Mutating an antibody Fv against a Polaromonas STAS domain

How do you cover a mostly helical surface where leucines and a tyrosine sit among serines, an aspartate and an arginine? Nonpolar side chains favor burial, while polar groups pay for losing water unless they find a partner, and the antibody loops have to accommodate both. That is the problem posed by this site on a STAS domain-containing protein from Polaromonas sp. Every structure and binding outcome here is computed, and none is measured.

Target sequence: MTEAMTNAAPEALIFPDTVTHNEASGCLDLLRSGAQSWQGNDVRIDASALNKFDSSALAVLLQIKREVQSLGKNLTILGLPKQLQELANLYGIQSVLEN

Starting Fv: VH: QVQLQQPGAEVVKPGASVRLSCKASGYGYGLYIMNWVKQRPGQGLEWIGNIITIVDKTNHNEKFKSKATLTADTSSSTAYMQLSSLTSDDSAVYYCAREDFDLHAFDYWGQGTTLTVSS VL: DVQMTQSPASLSVSVGETVTITCRASENINNYLAWYQQKQGKSPQLLVYAASNLAAGVPSRFSGSGSGTQYSLKINSLQSEDFGSYYCQHSGVLPPTFGSGTKLEIK

Predicted structure:
């Protein structure tokens, strides 16, 4: 079974390179589907490709975190751009994303 | 189109409490903060506090911390401010105002509720 | 709290004139400065955010400028619909505070 042989390292759901108000809903739908089919309890999202964004990217991440938690799973976000982390910190919401 | 609907007027007696509402519609997908602002006749604008509804986080101006309680109901897209122990100094127009996280500014305002505290 | 000192308190001006309103913050606010217009009996409306960016739909005769502690709103070629009150606001730290306002009257 090729799926079993590919499990040498954890995979991640890929956060798109562009998430503004225009892309947010589609991005959320994609991540939602990925989280629902995710094998295991630690859903991982790799945001290292994200380079064009507004606060909608944070809104997507906060919403998917709530949905993953409602599935009884944990969420880990990798590679969040520094500028977006600083924006989240300004309003005191960075710790919500890290937990 | 973004709209913030507030009742036009409330008349209450001293010592009572009142709950003011602000119903939002027409939002795009984004991170938004609901702010409350007081304006007395012939006086300026005074920030009361805000709520970041997606994470249920509130911040208050220290002056209003014991006066105002901020809540929201995301299922009805409505923010609430309860004002307690009302006095004549609480007579004012109260605005709700949406803060766009990306703008750091209040981009849409409700029409305001005129609160009259009358003995 | 950051104090916002706004001047002048009022102006009587004619259509076609250029108006400048100033706002000084008691400490550096790092361009987290907005300008609002409030017409008689109406709620405020956003004109400028982040010191110099026009909000959507705002005519280009409005412009914001400044940095640090000193900020200005300029209205070129004043129109009859521009009269009303104008307020600056900082939003860089809690609590955000407003200037005391400038009432712009048609002469």
């Amino acid at each position: 079974m090729t799926e079993a042989m590919t499990n040498a390292a954890p995979e991640a759901l890929i956060f798109p390179d562009t998430v503004t108000h225009n892309e947010a809903s589609g991005c959320l739908d994609l991540l939602r589907s990925g989280a629902q089919s995710w094998q295991g309890n630690d859903v991982r999202i790799d945001a290292s490709a994200l380079n064009k964004f507004d606060s909608s990217a944070l809104a997507v991440l906060l919403q998917i975190k709530r949905e993953v938690q409602s599935l009884g799973k944990n969420l880990t976000i990798l590679g969040l751009p520094k500028q977006l982390q600083e924006l989240a910190n300004l309003y005191g919401i960075q710790s919500v994303l890290e937990n | 189109q973004v709209q913030l609907q507030q009742p036009g007027a409330e008349v209450v007696k001293p010592g009572a409490s009142v709950r003011l509402s602000c119903k939002a519609s027409g939002y795009g997908y984004g991170l938004y903060i609901m702010n409350w602002v007081k304006q007395r006749p012939g006086q300026g604008l005074e920030w009361i506090g805000n709520i970041i509804t997606i994470v249920d986080k509130t911040n208050h101006n220290e002056k209003f911390k014991s006066k105002a309680t901020l809540t929201a109901d995301t299922s009805s897209s409505t923010a609430y401010m309860q004002l307690s122990s009302l006095t004549s100094d609480d007579s004012a127009v109260y605005y709700c105002a949406r803060e766009d996280f990306d703008l750091h500014a209040f981009d849409y305002w409700g029409q305001g509720t005129t609160l009259t505290v009358s003995s | 709290d950051v104090q916002m000192t706004q001047s002048p308190a009022s102006l009587s001006v004619s259509v076609g004139e250029t108006v400048t309103i100033t706002c000084r913050a008691s400490e550096n606010i790092n361009n987290y400065l907005a300008w609002y217009q409030q017409k008689q009996g109406k709620s405020p409306q956003l004109l400028v955010y982040a010191a110099s960016n026009l909000a959507a739909g705002v005519p280009s005769r409005f412009s914001g400028s400044g940095s640090g502690t000193q900020y200005s709103l300029k209205i070129n070629s004043l129109q009859s619909e521009d009269f009303g009150s104008y307020y600056c606001q900082h939003s860089g730290v809690l609590p955000p505070t407003f200037g005391s306002g400038t009432k712009l009257e048609i002469k």

Numbering runs sequentially along each chain rather than following an antibody scheme. Binder residues carry VH or VL, and each round is built on and compared with the best design so far.

1. VH Y29R and VH I33A go in together. The CDR-H1 tyrosine lies against target A24, L28, A59 and V60 and makes backbone hydrogen bonds to H21 and S56, while the isoleucine rests on target Y91. Under this pair, binding is predicted to be better, and both mutations carry forward. The arginine keeps only A24 and the alanine has no stable contact, but VH L31 gains target S55 and L62, and VH I54 gains A59. The loops may be settling differently against that helix, though neither mutation can be credited alone.

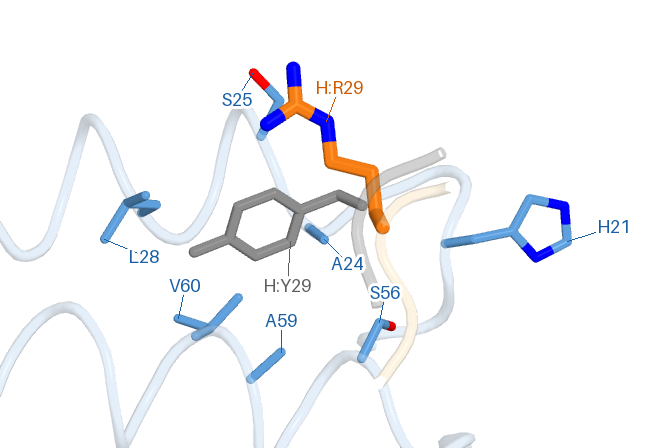
VH Y29R near target H21, A24, S56 and A59, with the old side chain gray, the new one orange and target residues blue. These views use one predicted model apiece and draw its polar contacts as dashes; only those that persist from model to model count as bonds in the text.

2. Next come VH R29G and VL S91D. The arginine contacts target A24, and the CDR-L3 serine only grazes target L90. The model reports impaired binding, so the pair is dropped. Glycine makes no lasting contact, the aspartate skims L90 and Y91, and VH F101 loses target L87. Either the missing side chain or a charge beside nonpolar groups could be responsible.

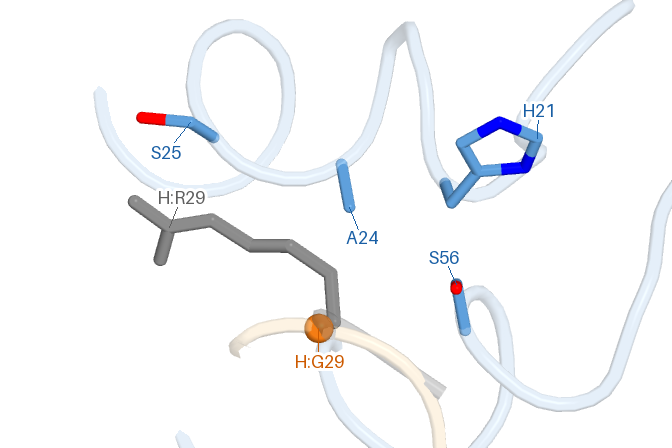
VH R29G with target H21, A24, S25 and S56.

3. VH D102Y is paired with VL G92I. The CDR-H3 aspartate hydrogen bonds to target S55, including its backbone, and sits against the like-charged target D54. The glycine is at the fringe of target L90. The predicted verdict is much worse binding, and neither stays. No reliable pose emerges, so there are no new contacts to read. Tyrosine removes a possible repulsion, but it probably cannot reproduce the short carboxylate's hydrogen bonds.

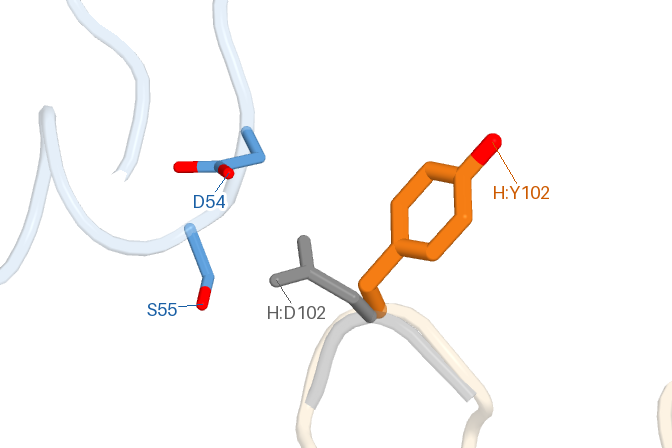
VH D102Y beside target D54 and S55, with the variant laid onto the earlier design's pose.

4. VH R29Y restores the original tyrosine at the contact with target A24, and VH D102H replaces the aspartate bonded to target S55. Under these mutations, modelled binding is far worse, and both are discarded. The complex cannot be placed with confidence. Since the starting design does dock with that tyrosine, I suspect the histidine more.

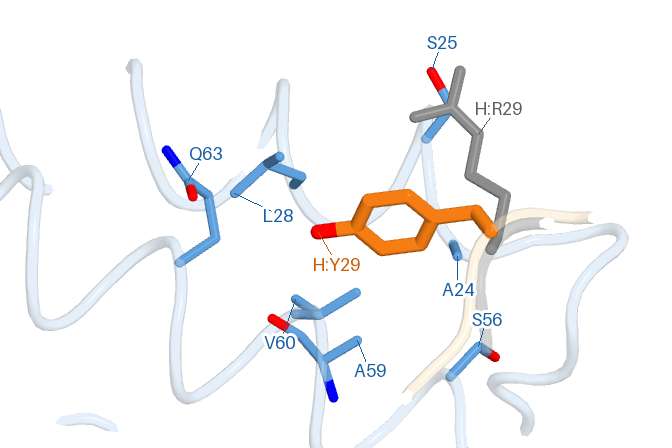
VH R29Y with target A24, S25, L28, S56, A59, V60 and Q63.

5. This round combines VH G30R and VH N59D. The glycine lies just within reach of target S55, S56 and A59, and the CDR-H2 asparagine brushes target Y91. The model returns severely impaired binding, so the best design so far stands. With no dependable pose, any explanation is tentative: arginine may not fit where glycine does, or the added negative charge may be unwelcome near Y91.

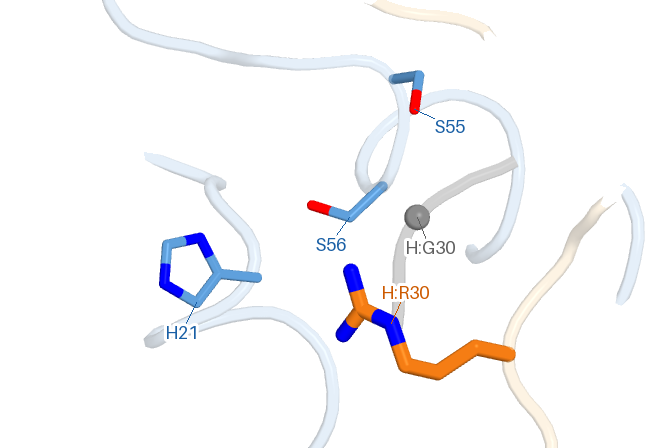
VH G30R near target H21, S55 and S56, with the variant laid onto the earlier design's pose.

6. VH D102E lengthens the acid bonded to target S55 by one methylene, and VL G92A adds a methyl near target L90. The computed verdict is far weaker binding, and the pair is set aside. Again the pose is uncertain. Glutamate keeps the charge, which suggests that reach and geometry matter at VH 102, although the VL glycine may have its own role in shaping its loop.

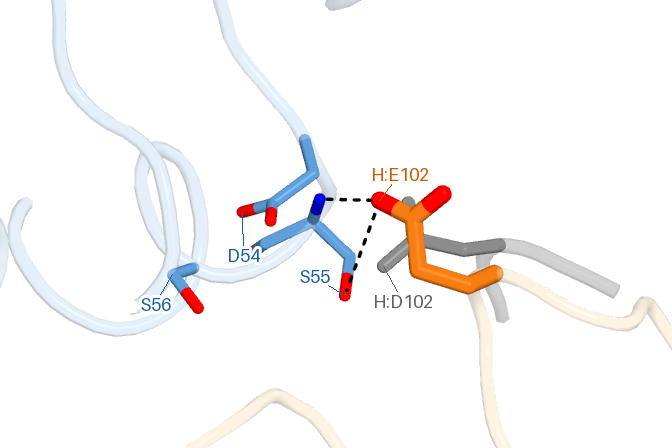
VH D102E with target D54, S55 and S56.

7. VH R29Y now accompanies VH L31V. The arginine touches target A24, while the leucine covers target S55, L58 and L62 and makes a backbone hydrogen bond to S55. Under this combination, predicted binding is worse, and it is not kept. Tyrosine contacts A24 and S25. Valine retains the hydrogen bond but trades L62 for A59, which VH I54 loses. The shorter side chain plausibly fills the hydrophobic patch less well.

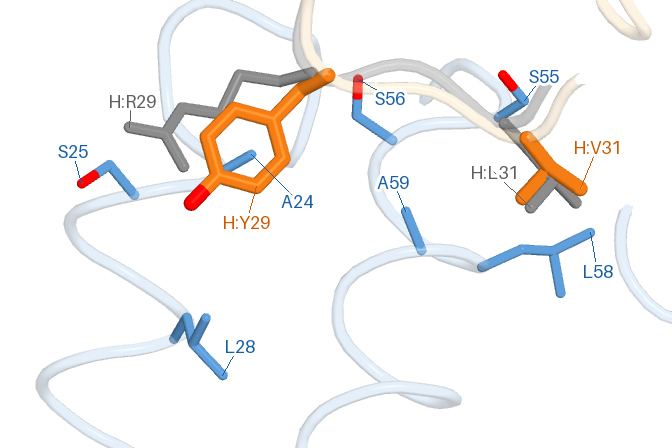
VH L31V and VH R29Y with target A24, S25, S55, L58 and A59.

8. The mutations are VH I54L and VH F101D. The CDR-H2 isoleucine sits on target A59, L62 and Q63, with a backbone hydrogen bond to R66, and the CDR-H3 phenylalanine lies against target L87 and Y91. The model gives strongly impaired binding, and neither survives. Leucine holds only A59. The new aspartate bonds to the backbone of target S55, close to target D54, while VH D102 loses its bonds there. The acid appears to displace its neighbor while giving up the aromatic contact.

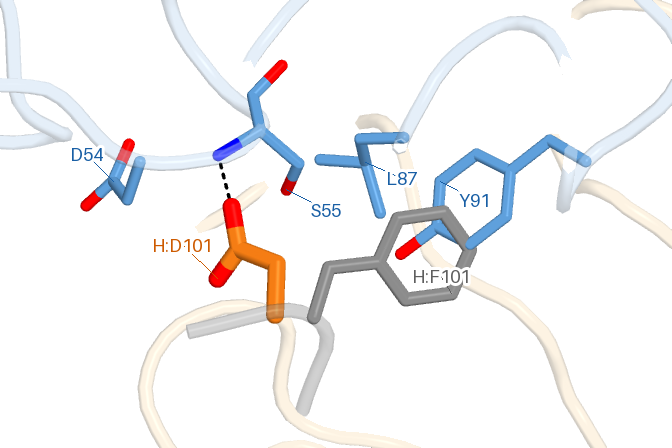
VH F101D with target D54, S55, L87 and Y91, with the old binder laid onto the new pose.

9. VH E99G comes with VL P95S. The CDR-H3 glutamate touches and hydrogen bonds to target Y91, whereas the proline has no consistent contact. The predicted verdict is improved binding, and both join the best design so far. Neither new residue holds the target directly, but VH F101 gains a backbone hydrogen bond to Y91 and VH H104 settles against it. Contacts with target L62 and L87 are lost. Removing a partly buried charge or loosening a loop might outweigh those losses, but the pairing leaves the cause open.

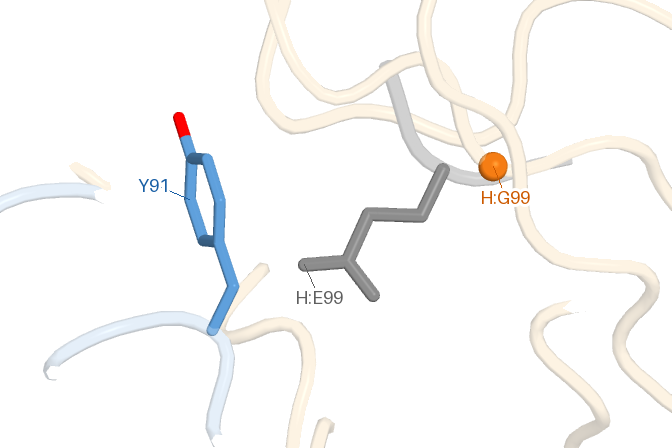
VH E99G beside target Y91.

10. Two tyrosines change, through VH Y32R and VL Y32E. The first only grazes target H21, and the second target L90. Under these mutations, binding is expected to be much worse, so both tyrosines stay. Neither charged replacement finds a stable contact, and VH H104 slips off target Y91, although VH R29 and VH G30 gain contacts. Such light original contacts hardly explain the drop, so the rings may be supporting the loops.

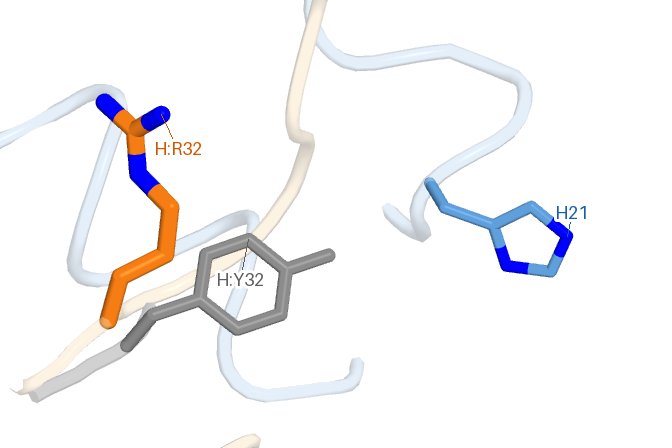
VH Y32R near target H21.

11. VH L31Q is tried with VL V93I. The leucine now covers target S55, L58 and Y91 and keeps its backbone bond to S55, while the valine rests on Y91. The model shows weaker binding, and the pair is dropped. Glutamine preserves the bond and touches A59 but loses L58 and Y91, and isoleucine merely skims target L90. A polar amide is probably a poor substitute on that nonpolar surface, though both positions give up packing.

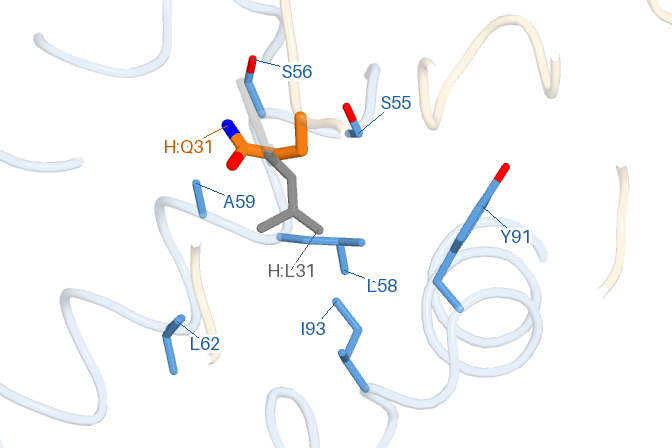
VH L31Q with target S55, L58, A59, L62 and Y91.

12. VH I52M goes in alone, at a CDR-H2 position in marginal contact with target Y91 and I93. The computed verdict is essentially steady binding, and isoleucine is retained. Methionine does settle against I93, but its flexibility may offset what the extra contact provides.

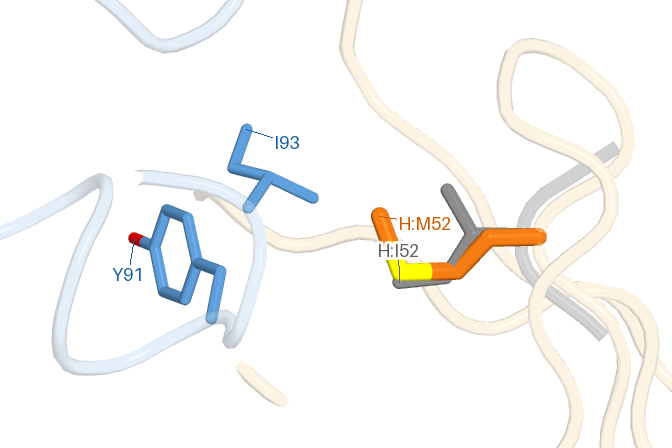
VH I52M with target Y91 and I93.

13. VH L31I and VH F101M swap one hydrophobe for another at both positions. The leucine contacts target S55, L58 and Y91, and the phenylalanine lies on Y91 and bonds to it through its backbone. Under this pair, modelled binding is worse, and neither is adopted. Isoleucine exchanges Y91 for A59, while methionine reaches S55, L87 and Y91 without the hydrogen bond. Touching more residues evidently need not help, and the shapes of the leucine and the ring may simply fit better.

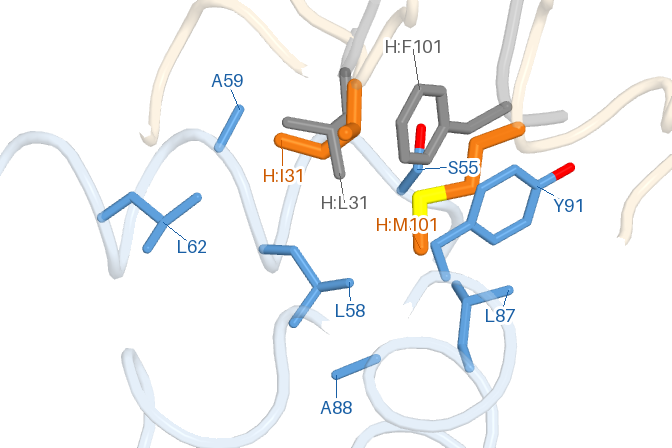
VH L31I and VH F101M with target S55, L58, A59, L87 and Y91.

14. VL L94Q is a single mutation of a CDR-L3 leucine that rests on target Y91. The model predicts improved binding, and the glutamine carries forward. It keeps Y91 and extends to target G92. VH H104 gains a hydrogen bond to Y91, VH L31 regains L62 and VH I54 bonds to R66, while VH F101 loses its backbone bond. A longer, polar-tipped side chain probably suits this edge, where the target helix gives way to a loop.

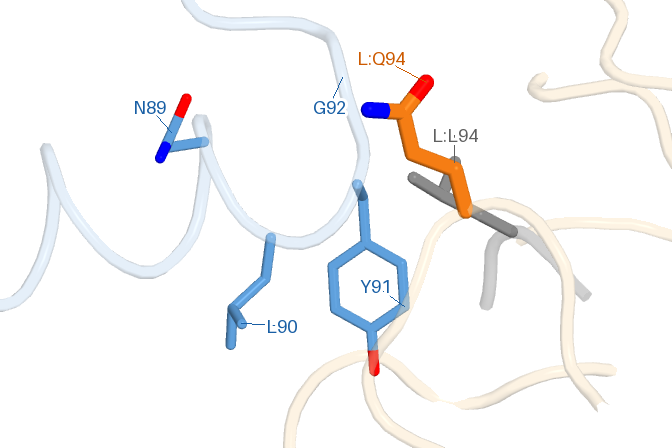
VL L94Q with target N89, L90, Y91 and G92.

15. VH I54D also goes in alone. The isoleucine covers target A59 and L62, and its backbone bonds to target R66. The predicted verdict is far worse binding, so isoleucine stays. Aspartate keeps the backbone bond but loses both nonpolar contacts, and no salt bridge to R66 appears. New contacts around target L90 and Y91 do not compensate. This position seems to need hydrophobic coverage of the helix, despite the nearby positive charge.

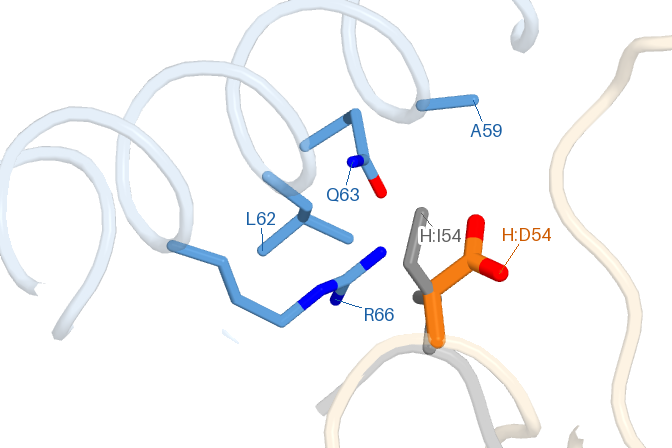
VH I54D with target A59, L62, Q63 and R66.

16. VH I54P is combined with VH F101W, replacing the isoleucine on target A59 and L62 and the phenylalanine on target Y91. Under these mutations, computed binding is much worse, and both are discarded. Tryptophan keeps Y91 and adds I93, but proline touches only R66 and loses the backbone bond. Like leucine and aspartate at VH 54, it abandons L62, which makes it the likelier cause. Tryptophan's own effect remains unknown.

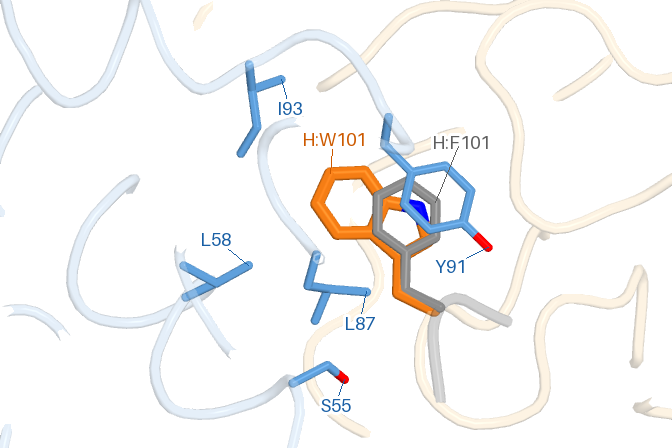
VH F101W with target S55, L58, L87, Y91 and I93.

17. VH G30L is paired with VL Y32S. The glycine now makes a backbone hydrogen bond to target H21, and the CDR-L1 tyrosine lies against target L90. The model gives greatly impaired binding, and the pair is not kept. Leucine only brushes target A59, and serine has no lasting contact. VH R29 also loses A24 and VH L31 loses S55, suggesting that the added bulk shifts CDR-H1, while removing the ring uncovers L90.

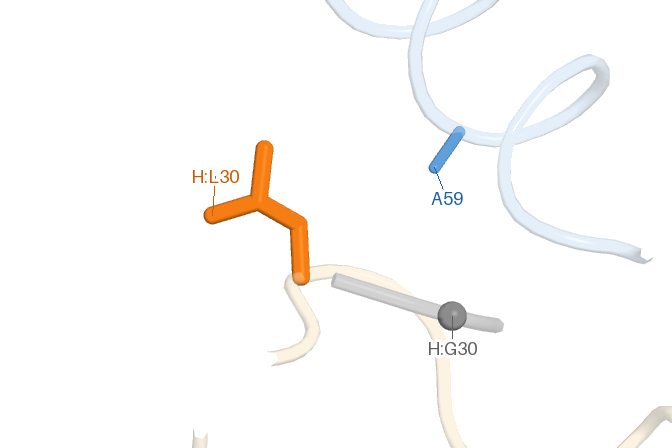
VH G30L near target A59, with the old binder laid onto the new pose.

The best design overall is the one from round 14, carrying VH Y29R, VH I33A, VH E99G, VL L94Q and VL P95S. Its predicted binding is far better than the starting design's, and its interface is modelled with confidence.

Final Fv: VH: QVQLQQPGAEVVKPGASVRLSCKASGYGRGLYAMNWVKQRPGQGLEWIGNIITIVDKTNHNEKFKSKATLTADTSSSTAYMQLSSLTSDDSAVYYCARGDFDLHAFDYWGQGTTLTVSS VL: DVQMTQSPASLSVSVGETVTITCRASENINNYLAWYQQKQGKSPQLLVYAASNLAAGVPSRFSGSGSGTQYSLKINSLQSEDFGSYYCQHSGVQSPTFGSGTKLEIK

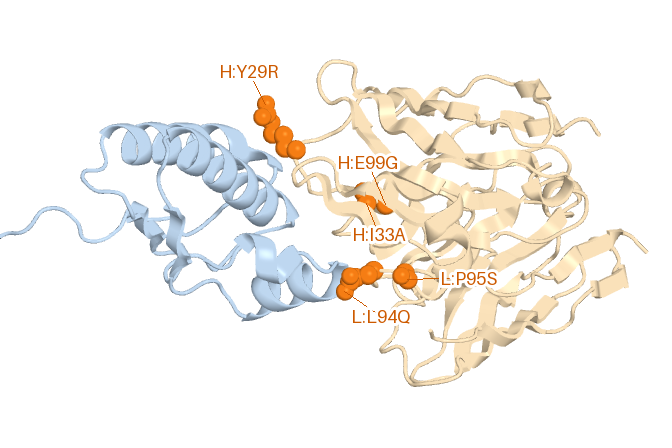
The final complex, with the target pale blue, the binder pale orange and side chains that differ from the start as orange spheres.

So what does this target want? The predictions favor well-fitted aliphatic side chains on the helix bearing target L58, A59 and L62: leucine at VH 31 and isoleucine at VH 54, with VH V55 alongside on L62 and V96. Around target Y91, they favor phenylalanine at VH 101, a hydrogen-bonding histidine at VH 104 and glutamine at VL 94, with VL Y32 covering L90. They also favor aspartate at VH 102 for target S55, despite the neighboring target D54, and arginine followed by glycine at VH 29 and 30, near target H21, A24 and S25.

The predictions argue against charge on the hydrophobic contacts, bulk at VH 30, longer replacements for VH D102 and stripping out the tyrosines at VH 32 and VL 32. Most of these preferences rest on paired mutations. The clearest single-mutation evidence favors keeping VH 54 hydrophobic and putting glutamine at VL 94.